Interviewer: The target is a bacterial dinitrogenase iron-molybdenum cofactor biosynthesis domain-containing protein.

Target sequence: MKIAIPIAGGTLCQHFGHCEQFALLDVDEAGGRVGAMSLHIPPPHEPGVLPKWLAELGVGLVIAGGMGQRAQAIFSEHGVKVVVGAQGGTPQEIAKAYLGGKLTTGPNACDH

Starting minibinder: SRRARQQLMERLVDRYAARFGGDFRRFLRFLRRKGYRFSSDELLFLRYTFDLFVYLQRRKQREQQQHGHHHQHQQQ

Backbone model:
């Protein structure tokens, strides 16, 4: 399975629709291992294009900081699951935490 | 909280966005006149949410146009 994570400057980008790249990671869910990673520049700013593009790349899951319900619904239409509330880190750290059941998706600390 | 602010912005788009025909600046001006204020990060979320609302609305209209042309009124 492939996990996609929006990044800017090598770490999680909070705005999945305005990220510099998507990191796509091959993962072994049963074994809990993170495999190869590739970096992909998203197509230009078209709101409905990202979910289709990621699905065509074989992405099964997107992990993001924030994503609205409309965007999540479009991902679901393409068979792509979404986890929201990731707080930061490198794509490998986020994928590893997800596979280990330790990804913190708490209140995002946005009131500070 | 960030979650509560994002939910608010989703609701504002639901409630008001259709009035502005895809013109985000007019939508934003309207919200500001109602007293809403947004940080720079919140404006990115609001803009993306608005643009996605418009995209989905136009997609739905295209789908209704296609189904409308194929439906001979076979209703009882």
């Amino acid at each position: 399975m492939k996990i996609a994570i929006p990044i800017a400057g090598g770490t999680l980008c909070q705005h999945f629709g305005h990220c510099e790249q998507f990191a796509l990671l091959d993962v072994d869910e049963a074994g809990g291992r993170v495999g190869a990673m590739s970096l992909h520049i998203p197509p230009p700013h078209e709101p409905g294009v990202l979910p289709k593009w990621l699905a065509e790349l074989g992405v099964g899951l997107v992990i993001a900081g924030g994503m609205g319900q409309r965007a999540q619904a479009i991902f679901s239409e393409h068979g792509v699951k979404v986890v929201v509330g990731a707080q930061g880190g490198t794509p490998q750290e986020i994928a590893k935490a997800y596979l280990g059941g330790k990804l913190t998706t708490g209140p995002n600390a946005c009131d500070h | 909280s960030r979650r509560a602010r994002q939910q608010l912005m989703e609701r504002l788009v639901d409630r008001y966005a259709a009035r502005f025909g895809g013109d985000f600046r007019r939508f934003l001006r309207f919200l500001r006149r109602k007293g809403y204020r947004f940080s720079s990060d919140e404006l990115l979320f609001l803009r993306y949410t608005f643009d996605l609302f418009v995209y989905l609305q136009r997609r739905k209209q295209r789908e209704q146009q296609q189904h409308g042309h194929h439906h001979q009124h076979q209703q009882q």

All structures and effects on binding here are computed, not measured.

The first step mutates the binder with E10W and Y55R. What happens?

Designer: The pair is predicted to be deleterious. In the starting design, E10 on helix 1 hydrogen-bonds to the target's Q69 backbone, and Y55 on helix 3 rests against target P47, G48 and I74. The variant has no reliable placement. A charge on that largely nonpolar patch could be costly, as could the bulky tryptophan. The start remains the working design.

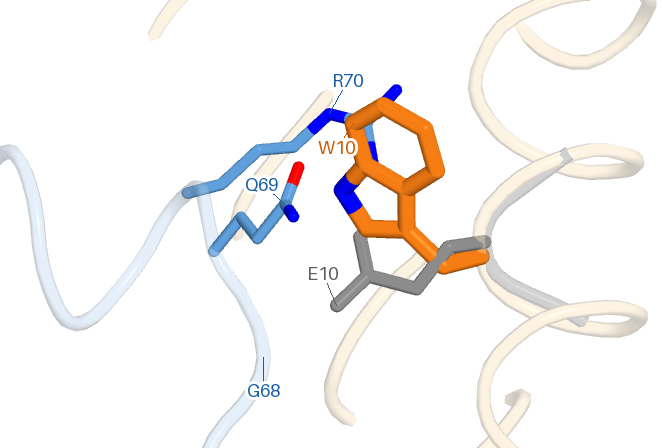
E10W near target G68, Q69 and R70, overlaid on the earlier pose, with the old side chain gray, the new one orange and target residues blue. These views use one predicted model apiece and draw its polar contacts as dashes; the text goes by what most predictions agree on, which may be fewer bonds.

Interviewer: What about D41S with L43I?

Designer: These are predicted to be neutral, and neither is kept. Both lie on helix 3. D41 only grazes target H15, and serine makes no lasting contact. Position 43 stays clear of the target with either side chain, so there is probably little to lose.

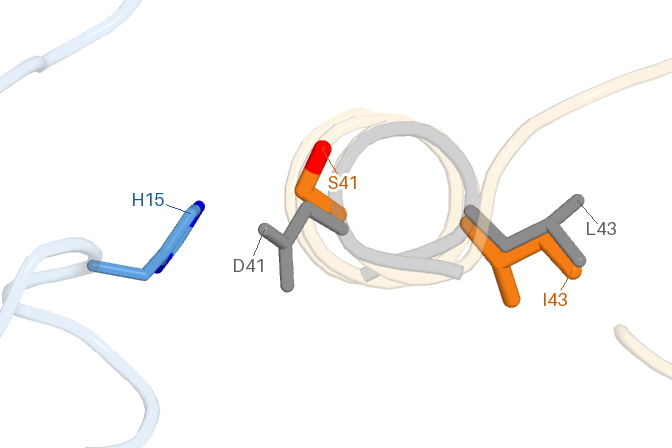
D41S and L43I, with target H15.

Interviewer: And R59K with K60R?

Designer: That variant is predicted to bind more weakly. R59 on helix 3 forms a salt bridge with target E77, while K60 has no regular partner. Lysine keeps the charge but lacks arginine's broad hydrogen-bonding group. That may matter, though the new pose is too uncertain to tell.

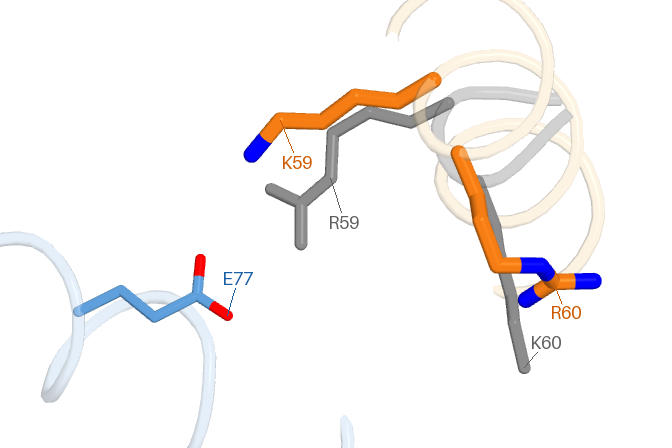
R59K and K60R, with target E77.

Interviewer: How do Q6E and D51E fare?

Designer: They are predicted to be beneficial, and both enter the working design. On helix 1, Q6 had no consistent contact, whereas E6 brushes target G66 and M67. On helix 3, position 51 skims target P47 before and after. The binder's Y48 also gains contact with target H18. These small shifts don't clearly explain the gain or single out either mutation.

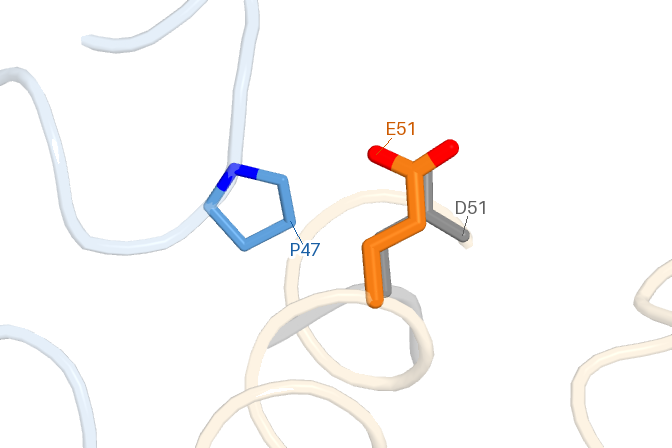
D51E beside target P47.

Interviewer: What do E10R and Y48D do to that design?

Designer: They are predicted to destabilize the complex severely. E10 now lies against target G68, bonds to the Q69 backbone and pairs with R70, so an arginine there would face a like charge. Y48 on helix 3 covers target F16, G17 and H18, a surface that a short aspartate probably cannot fill. No dependable pose emerges.

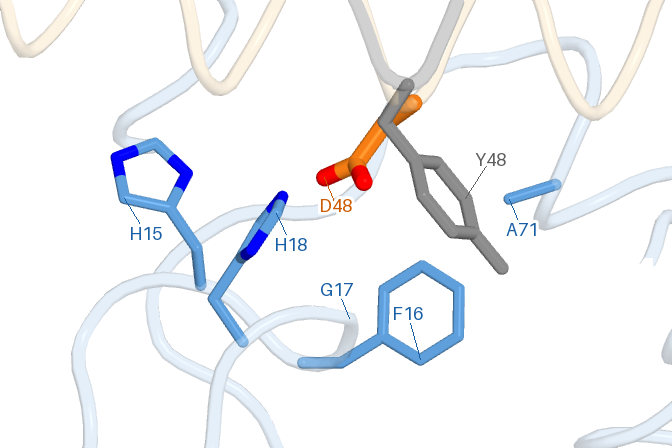
Y48D with target H15, F16, G17, H18 and A71.

Interviewer: Next, E10T and L52M?

Designer: Weaker binding is predicted. L52 on helix 3 nestles among target P47, R70, A71 and I74. Methionine is also hydrophobic, but its flexible, unbranched chain may fit less snugly. Threonine is uncharged and may fall short of E10's partners. With the variant's position unresolved, both explanations are inferences.

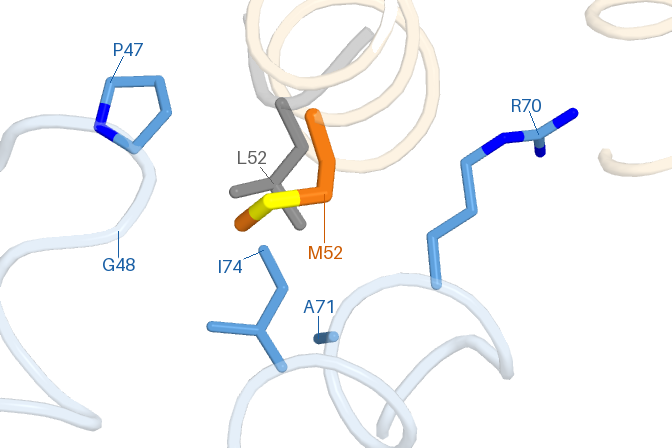
L52M among target P47, G48, R70, A71 and I74.

Interviewer: What comes of F45T plus L56E?

Designer: The combination is predicted to be very harmful, and it leaves no credible docked arrangement. Both sites are on helix 3, with F45 against target M67 and G68, and L56 against R70 and I74. Glutamate might seem a match for R70, but it would also put a charge next to I74, while threonine gives up the ring's broad surface.

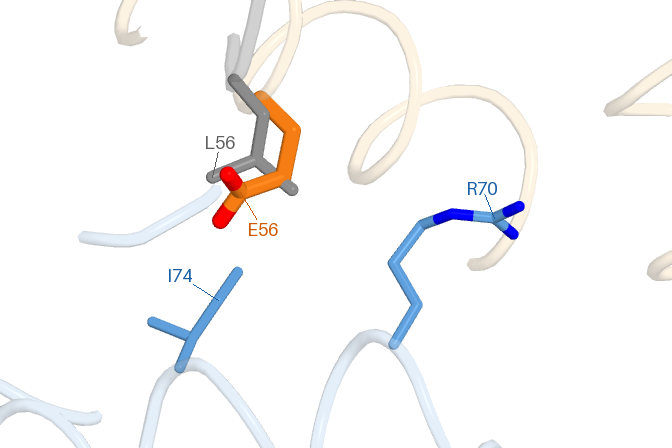
L56E near target R70 and I74.

Interviewer: Then L44I with E51Y?

Designer: This variant is predicted to bind much more weakly. L44 on helix 3 leans on target H15, and E51 just reaches P47. Isoleucine branches closer to the backbone and tyrosine adds bulk, so either might disturb the fit. The old contacts hardly explain so large a loss, and the new ones cannot be established.

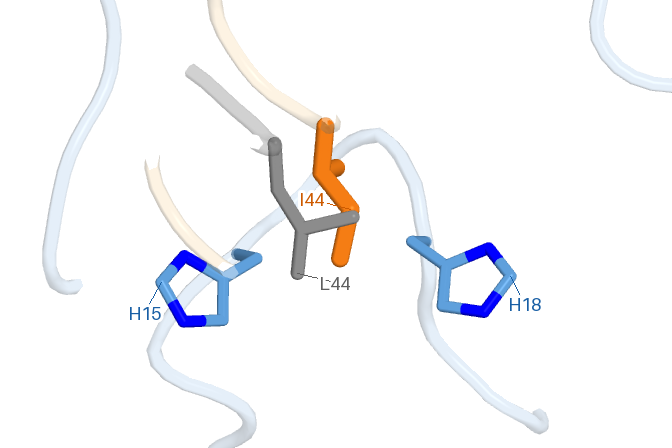
L44I beside target H15 and H18.

Interviewer: How about E10I and L44G?

Designer: Together they are predicted to be strongly deleterious, with no trustworthy pose. Isoleucine cannot reproduce E10's polar bonds to target Q69 and R70. Glycine removes the side chain that met target H15 and tends to loosen a helix. Either could contribute.

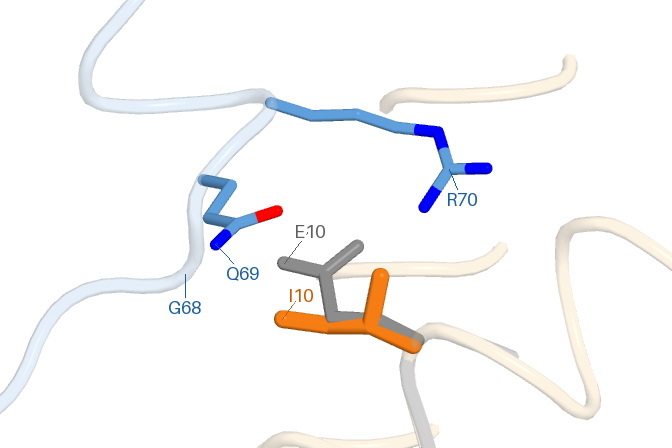
E10I overlaid on the earlier pose, with target G68, Q69 and R70.

Interviewer: And if the mutations are E51G and Y55L?

Designer: They are predicted to destabilize the complex. Leucine keeps position 55 hydrophobic but may not span target P47, G48 and I74 as the ring does. Glycine forfeits only a faint contact with P47, though it could weaken helix 3. Where this variant sits is unclear.

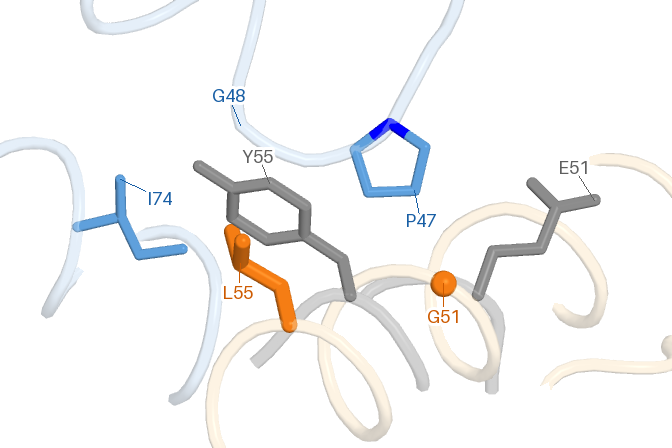
Y55L and E51G, with target P47, G48 and I74.

Interviewer: What is the result of Y16W with T49D?

Designer: The design is predicted to bind much more tightly, and both mutations join the working design. T49 on helix 3 only grazed target R70, but D49 forms a salt bridge with it, while the binder's E10 loses its own bridge to that arginine. A better placed negative charge is a plausible reason for the gain. Position 16 on helix 1 has no persistent target contact before or after, yet the tryptophan could help indirectly.

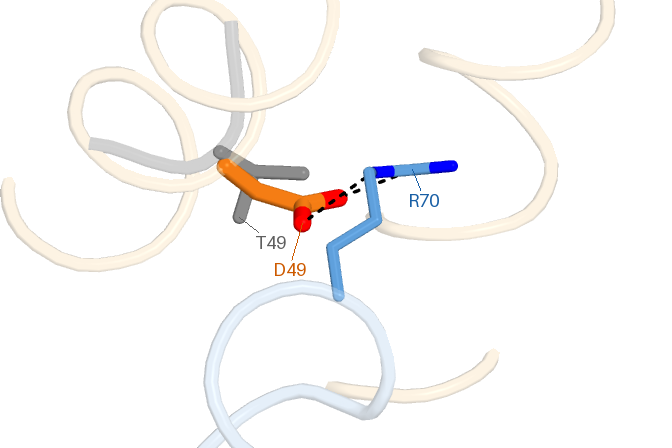
T49D beside target R70.

Interviewer: From there, what do D14L and L44Y give?

Designer: They are predicted to be harmful. D14 on helix 1 also has a salt bridge to target R70, which leucine reduces to a glancing contact. L44 touched target H15 and H18, whereas Y44 lies against G17 and H18 and hydrogen-bonds to the G17 backbone. The binder's F45 picks up H15, and its Y48 loses H18. The new contacts apparently don't repay the losses.

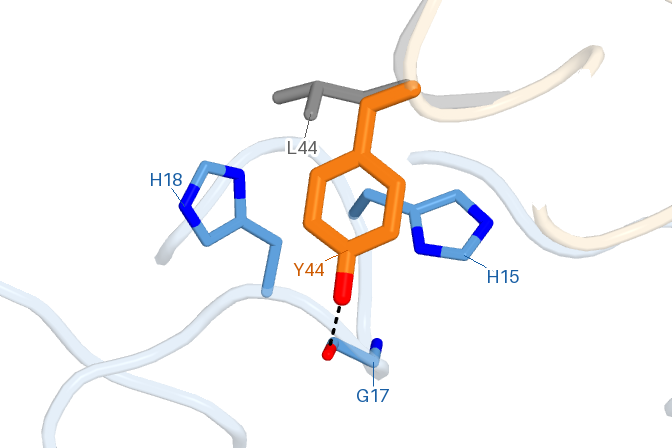
L44Y with target H15, G17 and H18.

Interviewer: What about R2H and L52Q?

Designer: Much weaker binding is predicted. R2 on helix 1 lies along target Q14 and hydrogen-bonds to its side chain and backbone, but the shorter histidine keeps no stable contact. Q52 retains target P47 and R70 while losing A71 and I74, and the binder's Y48 again loses H18. The interface seems to loosen in separate places at once.

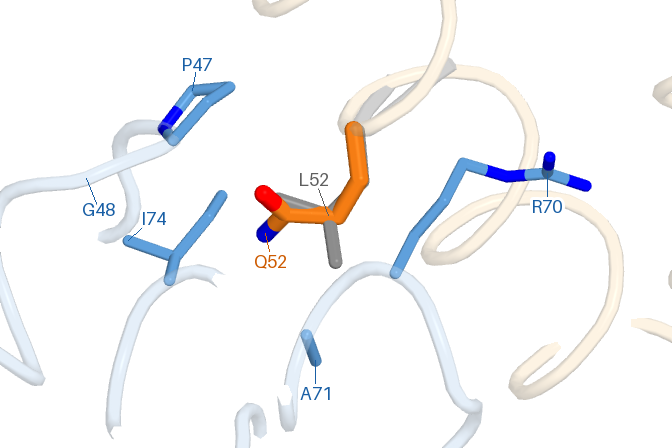
L52Q among target P47, G48, R70, A71 and I74.

Interviewer: How does D49L with E51T turn out?

Designer: It is predicted to be highly deleterious. In the working design, D49 pairs with target R70, and E51 now hydrogen-bonds to target H45. Leucine cannot form a salt bridge, and threonine is probably too short to reach the histidine. The variant settles into no convincing pose.

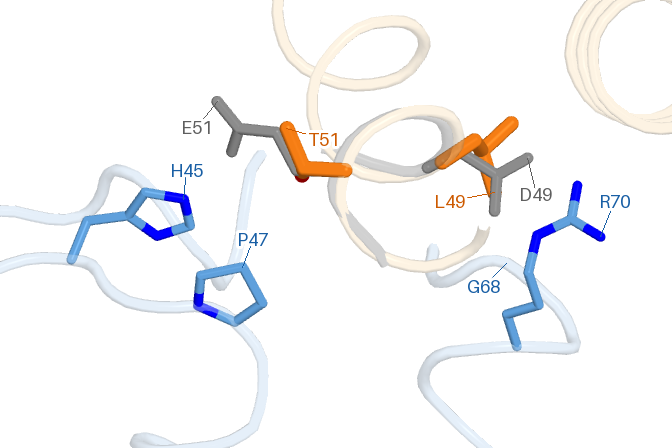
E51T and D49L overlaid on the earlier pose, with target H45, P47, G68 and R70.

Interviewer: And Y48H with D49W?

Designer: A large destabilization of the complex is predicted. Y48 by now spans target F16, G17, H18 and H45, and histidine offers a smaller, more polar ring. Tryptophan removes the charge facing target R70 and may crowd that site, although the variant's placement is too doubtful to show this.

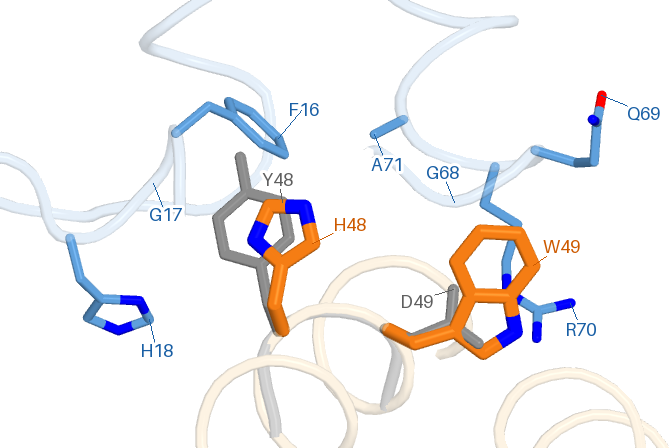
Y48H and D49W overlaid on the earlier pose, with target F16, G17, H18, G68, Q69, R70 and A71.

Interviewer: Suppose Y48H comes with L52Q?

Designer: That pairing is predicted to bind more weakly. H48 keeps only target H45, and the binder's E51 loses its hydrogen bond to that residue. Q52 reaches all of leucine's partners this time, though a polar amide probably suits them less. The loss is smaller than when these mutations came with D49W or R2H. That hints that the binder's D49 and R2 matter, without isolating either.

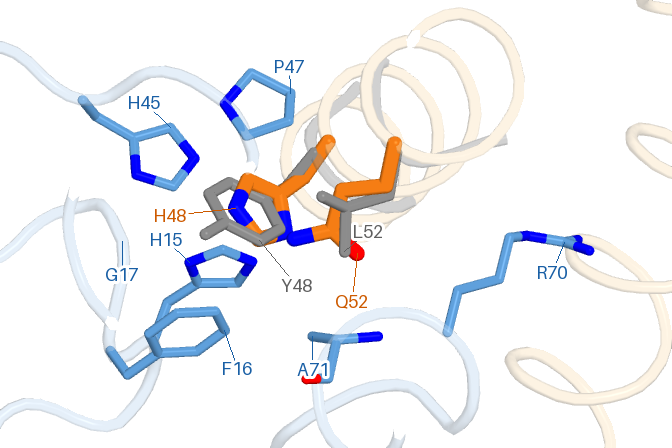
Y48H and L52Q, with target H15, F16, G17, H45, P47, R70 and A71.

Interviewer: What happens with R2L and L52R?

Designer: They are predicted to be very harmful, and no pose can be assigned with confidence. Leucine's side chain cannot make R2's hydrogen bonds to target Q14. Arginine at 52 would push a long, positive side chain into a mostly nonpolar site beside the target's own R70.

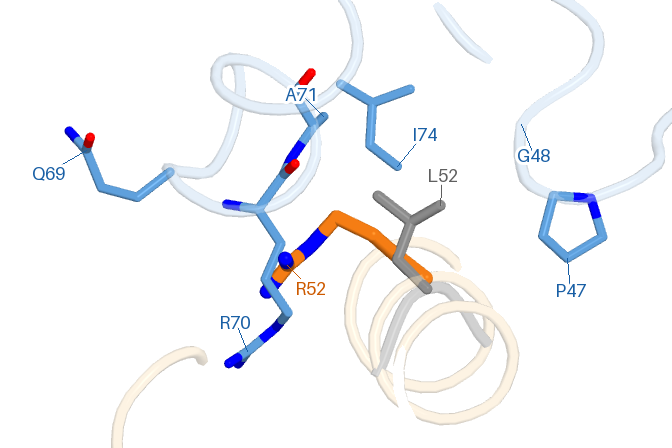
L52R overlaid on the earlier pose, with target P47, G48, Q69, R70, A71 and I74.

Interviewer: Which design is best overall?

Designer: The one carrying Q6E, Y16W, T49D and D51E. It is predicted to bind much more tightly than the start, and its interface is modelled with confidence.

Final sequence: SRRAREQLMERLVDRWAARFGGDFRRFLRFLRRKGYRFSSDELLFLRYDFELFVYLQRRKQREQQQHGHHHQHQQQ

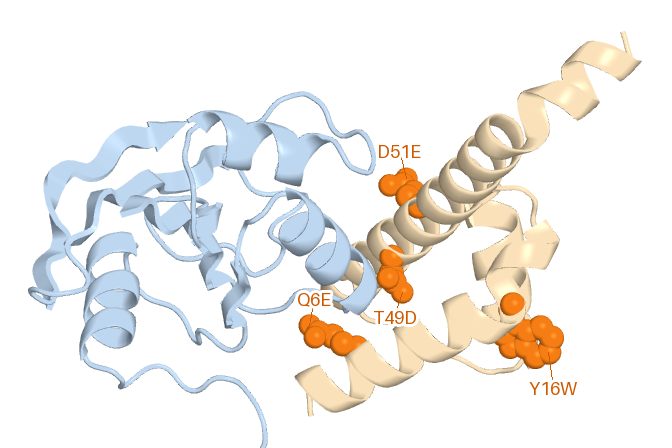
The final complex, with the target pale blue, the binder pale orange and side chains that differ from the start as orange spheres.

Interviewer: So what does this target want from a binder?

Designer: The predictions favor a hydrophobic face on helix 3, with large aromatic rings at Y48, over the target's F16 to H18 and H45, and at Y55, over its P47, G48 and I74. Leucine suits 52 and 56, against target R70 and I74. The binder's L44 meets target H15 and H18, its F45 meets G68, and its V13 and F53 flank R70.

Around that face, they favor matched polar partners. The binder's D14 and D49 pair with target R70, and its R59 with E77. Hydrogen bonds run from binder R2 to target Q14, E10 to the Q69 backbone, E51 to H45 and D41 to H15, though D41 looked dispensable in the starting design.

They disfavor charged or polar replacements in the hydrophobic face, smaller side chains in place of its rings, removing the acids around target R70, and shortening the binder's arginines. Since every step changed two residues, these preferences are inferred from pairs of mutations.